User: The target is a RinA family phage transcriptional activator from Megasphaera paucivorans.

Target sequence: MKSMYHNDYVIVVKQYLRRYKEFGVYINNIHVAIEDIQDTMKLEGAPKVSVLSEAGGCGGSGKGISPQEVLYFSKESAPARIAELHKKLEEIEPTFNKLKNSLNTLDLEDRSLLMQKWVSGDSWEEVAREVNLSYASCRRRSNVLLEKLAIMIFGKNADDTNSKIIFVK

Starting minibinder: PSPKERSARPDFQDDLKDFLHMMGRFAQMIREGTPEDGELAMENLKGIARNYPHLDKAYIAREAAKIEALYEAVKAAQ

Predicted complex (target, then binder):
Amino acid sequence: MKSMYHNDYVIVVKQYLRRYKEFGVYINNIHVAIEDIQDTMKLEGAPKVSVLSEAGGCGGSGKGISPQEVLYFSKESAPARIAELHKKLEEIEPTFNKLKNSLNTLDLEDRSLLMQKWVSGDSWEEVAREVNLSYASCRRRSNVLLEKLAIMIFGKNADDTNSKIIFVK
Amino acid sequence: PSPKERSARPDFQDDLKDFLHMMGRFAQMIREGTPEDGELAMENLKGIARNYPHLDKAYIAREAAKIEALYEAVKAAQ
Repeated sequence: MKSMYHNDYVIVVKQYLRRYKEFGVYINNIHVAIEDIQDTMKLEGAPKVSVLSEAGGCGGSGKGISPQEVLYFSKESAPARIAELHKKLEEIEPTFNKLKNSLNTLDLEDRSLLMQKWVSGDSWEEVAREVNLSYASCRRRSNVLLEKLAIMIFGKNADDTNSKIIFVK
Repeated sequence: PSPKERSARPDFQDDLKDFLHMMGRFAQMIREGTPEDGELAMENLKGIARNYPHLDKAYIAREAAKIEALYEAVKAAQ
């Protein structure tokens, strides 16, 4: 059956696949940055006189630099920087993780088809040659799989309803 | 068969369909959405060409410029 309406969710799935490797690295780098800030807070909070304090447990007191000096020198405290990084993760990580999990439910052949076409960026001619199918068969199979992924990632709202779910950099 | 590479036509048609859809969605977000929706559309417009490798880059740039002009016009009217 041919649909006369647009499917934003399928397009979003394609965009995530085209940048799959990039997003994987981006998400990981944000997690590393958060861990680095948290580790730095522990080191800066380490007492010069052996007084132990948990980062965040004392509300910033007990740090190597006074809380007033930290606030005075920086417009963004470590907790605020961590909160900003989490905001960036929330824009992408939940959808990316759902995509990764959904891809893992596909047969190897189906996953390889999508990865070759949308992640590697091969033309339909190259994909068709690799899997020994016609252009039309590859394109039909891809569309079926992308719709399945969209439903698994976004739920029943991914069935050609208009939505404001737009991928953000 | 024409000298035009007909073997690449499905990739071109797929990219064009997706691109025109997304340009329409960005315009809708700008005209009908909140200021935050318009900013989101403009953020998505950055680097848009990488999503459509089979379209002519000059064509993409001209259509993106129309969306940018729309955004500025709507923003100035606020």

Advisor: All structures and binding effects here come from computation rather than measurement.

User: Binder Asn51, in a loop, rests against target Gln15. Would N51Y be predicted to bind less well than the starting design?

Advisor: No, it is predicted to bind better, and becomes the baseline. Tyr51 packs against target Gln15, Arg18, Arg19 and Phe167, hydrogen-bonding to Arg19 and, through its backbone, to Arg18. The larger ring probably covers surface that asparagine cannot reach.

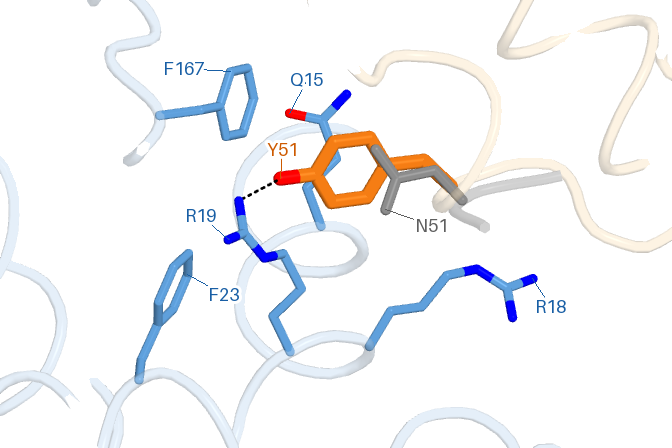
N51Y beside target Gln15, Arg18, Arg19 and Phe167, with the old side chain gray, the new one orange and target residues blue. Throughout, dashed lines are the polar contacts of just the one model drawn; some don't hold up in repeat predictions, and the text doesn't count them.

User: Met22, in the binder's first helix, touches target Ile11 and Ile165. How would M22E change engagement?

Advisor: Predicted engagement weakens sharply, and no reliable pose emerges. Burying a charge against these hydrophobic residues is probably costly. Met22 stays.

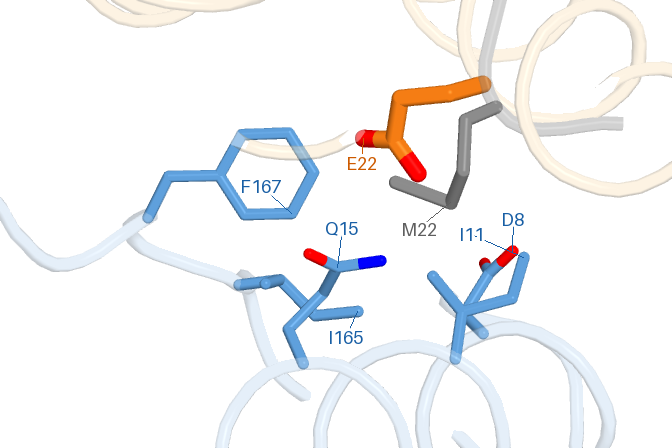
M22E near target Ile11, Ile165 and Phe167.

User: Binder Pro10 contacts target Tyr135 and Arg139, while binder Arg25 touches target Met4 and salt-bridges to Asp8. Tighter or looser after P10R/R25V?

Advisor: Looser, in the prediction. The pose shifts, Arg10 sits near the like charge of target Arg139, and Val25 has no lasting contact. Repulsion, the lost salt bridge or both could be responsible.

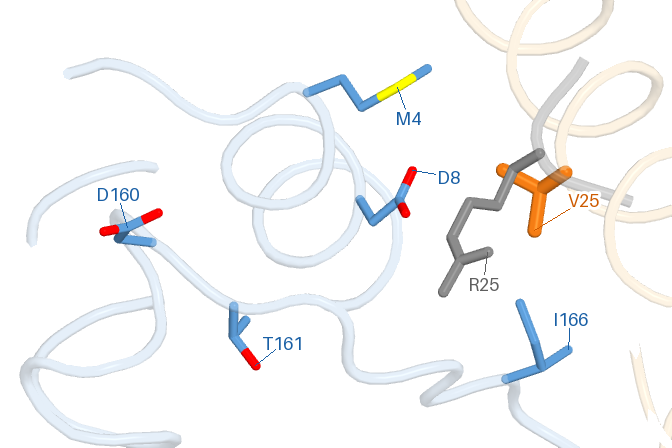
R25V near target Met4 and Asp8.

User: Binder Asp14 hydrogen-bonds to target Trp124 and pairs with Arg139; binder Lys17 has no steady partner. Gain, loss or no change from D14G/K17M?

Advisor: A large predicted loss, leaving the binder's placement uncertain. Removing the aspartate's bonds is the likelier cause, and glycine may also loosen the helix, but neither mutation is isolated.

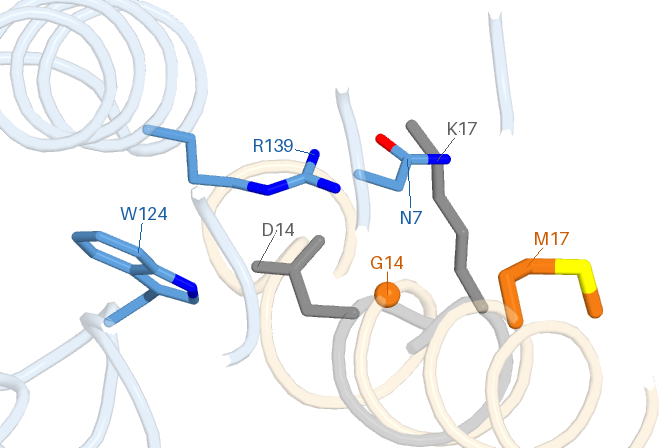
D14G/K17M laid onto the baseline pose, near target Asn7, Trp124 and Arg139.

User: Binder Tyr51 lies against target Gln15, Arg18, Arg19 and Phe167. If Y51Q were the only difference, would binding remain the same?

Advisor: No, it is expected to decrease. Gln51 only grazes target Gln15, Arg18 and Arg19, and the hydrogen bonds disappear. Polarity alone apparently cannot replace the ring, so Tyr51 stays.

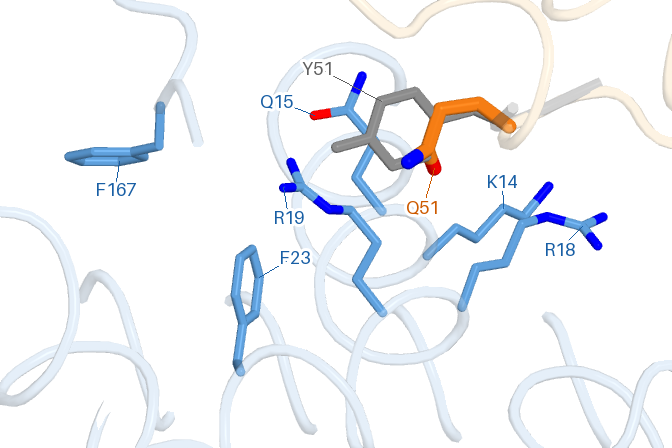
Y51Q beside target Gln15, Arg18, Arg19 and Phe167.

User: Leu40, in the binder's second helix, touches target Lys164. Binder Arg50 lies against target Arg19 and salt-bridges to Glu22. What does L40G/R50K do to affinity?

Advisor: It leaves predicted affinity about the same, and the baseline stands. Gly40 loses its contact, while Lys50 remains beside target Arg19 without the salt bridge. Neither lost interaction seems essential.

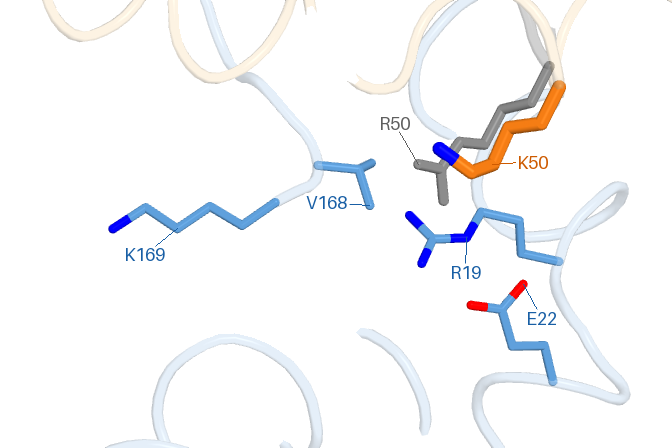
R50K near target Arg19 and Glu22.

User: Binder Pro10 meets target Tyr135 and Arg139, and binder Met22 meets target Ile11 and Ile165. Would P10D/M22I bind less well than the baseline?

Advisor: No, it is predicted to bind better, and both mutations carry forward. Asp10 hydrogen-bonds to target Tyr135 and brings negative charge to Arg139. Ile22 stays hydrophobic against target Ile11 and Phe167. Binder Arg6 also gains a salt bridge to target Glu125. Either mutation could be the source of the gain.

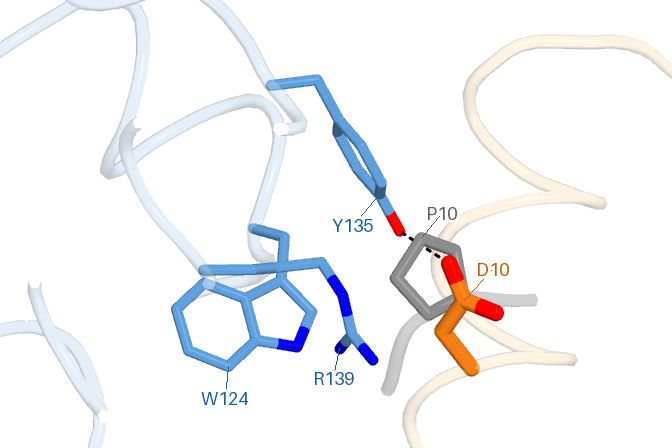
P10D beside target Trp124, Tyr135 and Arg139.

User: Binder Ser7 hydrogen-bonds to the backbone of target Trp124, and binder Leu20 has no regular target contact. How would S7D/L20E change engagement?

Advisor: It strengthens modelled engagement, making this mutant the baseline. Asp7 packs against target Ser123 and Trp124 and bonds to the backbones of Trp124 and Glu125, as suits a carboxylate accepting hydrogen bonds from amides. Glu20 finds no partner, so Asp7 is the more plausible contributor, though an indirect effect of Glu20 remains possible.

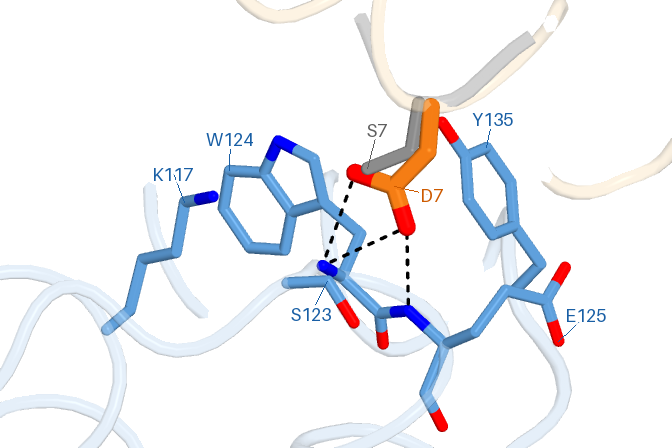
S7D beside target Ser123, Trp124 and Glu125.

User: Neither binder Lys17 nor Glu43 touches the target consistently. Tighter or looser after K17G/E43K?

Advisor: Neither, really, by prediction, so neither mutation is kept. Gly17 remains out of contact. Lys43 salt-bridges to target Glu91, but binder Arg6 loses its bridge to target Glu125, perhaps offsetting that.

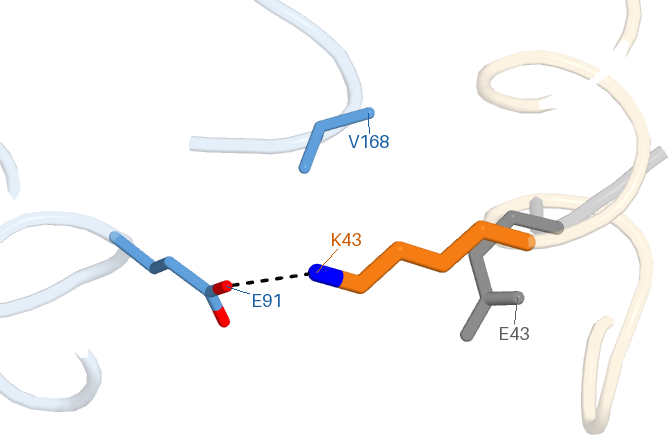
E43K near target Glu91 and Val168.

User: Binder Arg6 pairs with target Glu125 and rests on Tyr135. Binder Tyr51 packs against target Gln15 and Arg19, bonding to Arg18 and Arg19. Gain, loss or no change from R6K/Y51V?

Advisor: A predicted loss. Lys6 still touches target Tyr135 but, despite its charge, lacks the salt bridge. Val51 keeps the packing and backbone bond but loses the hydrogen bond to target Arg19. Either missing interaction may matter.

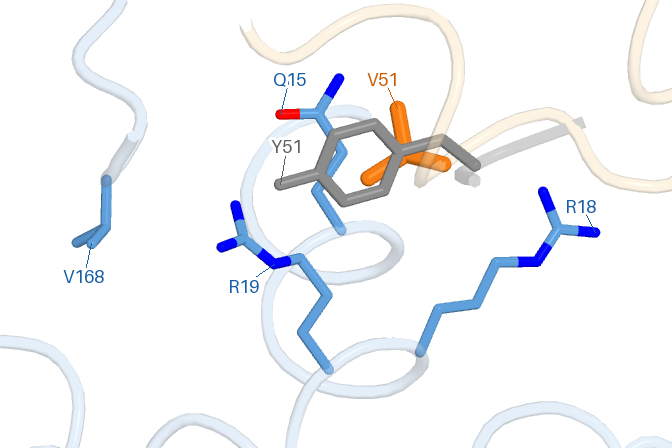
Y51V beside target Gln15, Arg18 and Arg19.

User: Binder Lys17 still has no steady partner. With K17G alone, would binding remain the same?

Advisor: Yes, it is expected to stay about the same, and Lys17 is retained. Glycine makes no contact either. This tolerance points further toward D14G as the cause of the D14G/K17M result, although methionine remains untested alone.

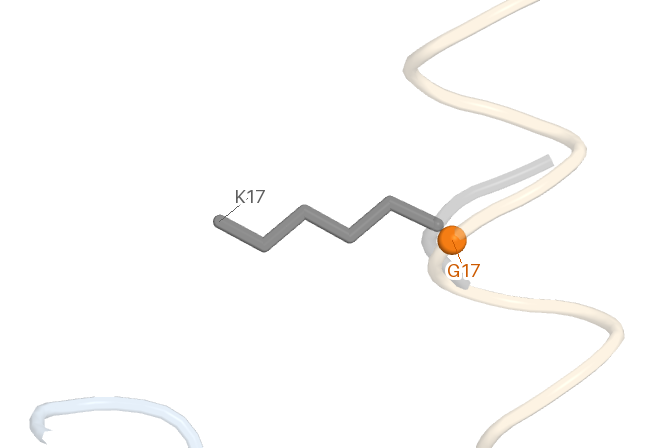
K17G, with no target residue close enough to draw.

User: Binder Asp10 bonds to target Tyr135 and Arg139, and binder Tyr51 to target Arg18 and Arg19. What does D10A/Y51W do to affinity?

Advisor: It greatly reduces predicted affinity. Ala10 merely brushes target Trp124, Tyr135 and Arg139, and binder Asp14 also loses its bridge to that arginine. Trp51 packs against target Gln15, Arg19 and Phe167 without tyrosine's hydrogen bonds. Polar interactions vanish at both sites, so both may contribute.

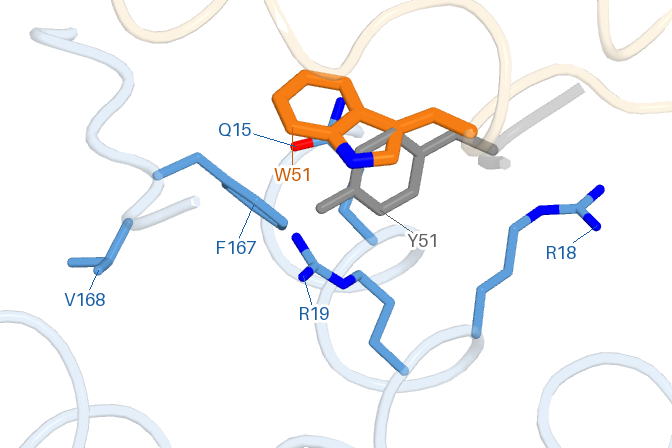
Y51W beside target Gln15, Arg18, Arg19 and Phe167.

User: Binder Asp37, in the second helix, only skims target Lys164. Would D37K bind less well?

Advisor: No, about as well in the model, and the baseline is unchanged. Lys37 makes only glancing contact with target Asp160. This position is probably too peripheral for its charge to matter much.

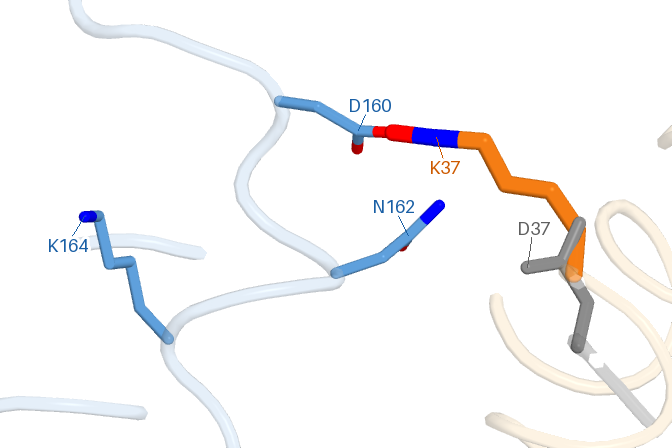
D37K near target Asp160 and Lys164.

User: Binder Arg6 bridges to target Glu125 and lies against Tyr135. How would R6Y change engagement?

Advisor: It weakens predicted engagement. Tyr6 packs against target Trp124, Glu125 and Tyr135, but the salt bridge goes, the pose shifts, and binder Asp7 loses its bond to the target's Trp124 backbone. Extra packing apparently cannot compensate.

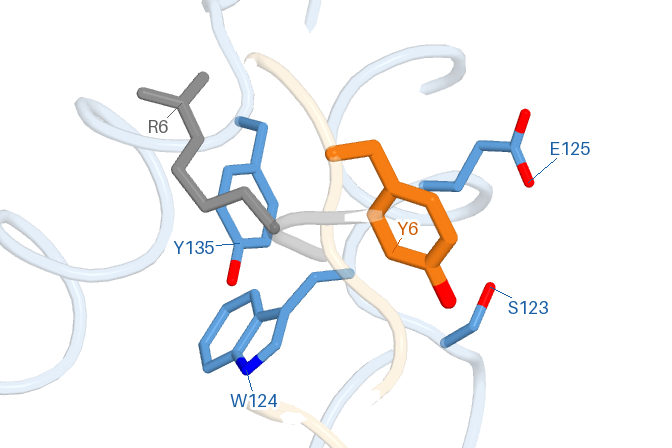
R6Y beside target Trp124, Glu125 and Tyr135, with the old binder laid onto the new pose.

User: Binder Arg6 holds target Glu125 and Tyr135, while binder Tyr51 engages target Gln15, Arg18 and Arg19. Tighter or looser after R6H/Y51P?

Advisor: Much looser, as predicted by the model. His6 hardly reaches target Tyr135 and forms no salt bridge. Pro51 touches target Gln15 and Phe167, but both hydrogen bonds are gone, and proline may distort the loop. Their separate effects are unresolved.

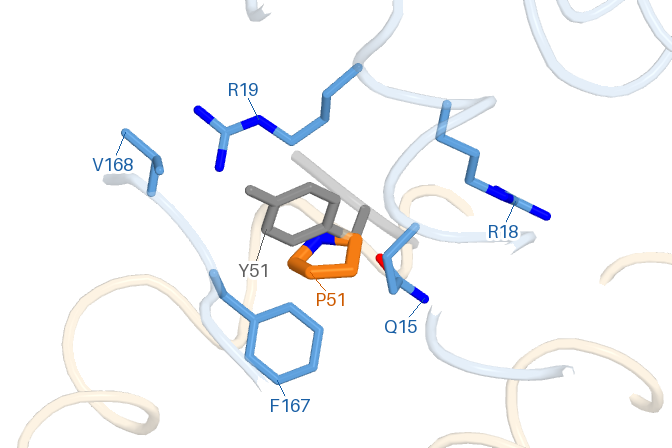
Y51P beside target Gln15, Arg18, Arg19 and Phe167.

User: Which design comes out best?

Advisor: The S7D/P10D/L20E/M22I/N51Y mutant, predicted to bind far better than the starting design, with a confidently modelled interface.

Final sequence: PSPKERDARDDFQDDLKDFEHIMGRFAQMIREGTPEDGELAMENLKGIARYYPHLDKAYIAREAAKIEALYEAVKAAQ

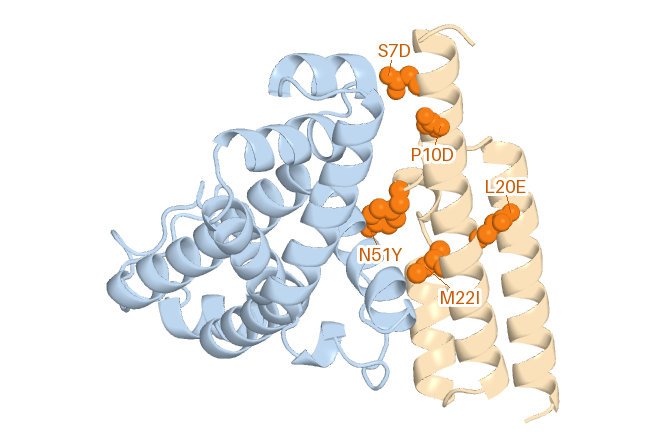
The final complex, with the target pale blue, the binder pale orange and mutated side chains as orange spheres.

User: What does this target want from a binder?

Advisor: The predictions favor aspartates along the binder's first helix: Asp7 against the target's Trp124 and Glu125 backbone, and Asp10 and Asp14 at target Arg139. Binder Asp11, Asp15 and Asp18 pair with target Lys117, Arg18 and Lys14 respectively, though none was mutated. Binder Arg6 and Arg25 supply positive charge for target Glu125 and Asp8.

They also favor a hydrophobic residue at binder position 22, against target Ile11 and Phe167, and tyrosine at binder position 51, where it both packs and hydrogen-bonds at target Arg19. Binder positions 17, 37, 40 and 43 appear tolerant, and lysine seems acceptable at 50.

The predictions argue against negative charge at binder position 22 and against replacing Arg6 or Tyr51. Less certainly, since those mutations came in pairs, they disfavor positive charge at 10 and removing the charges at 10, 14 or 25.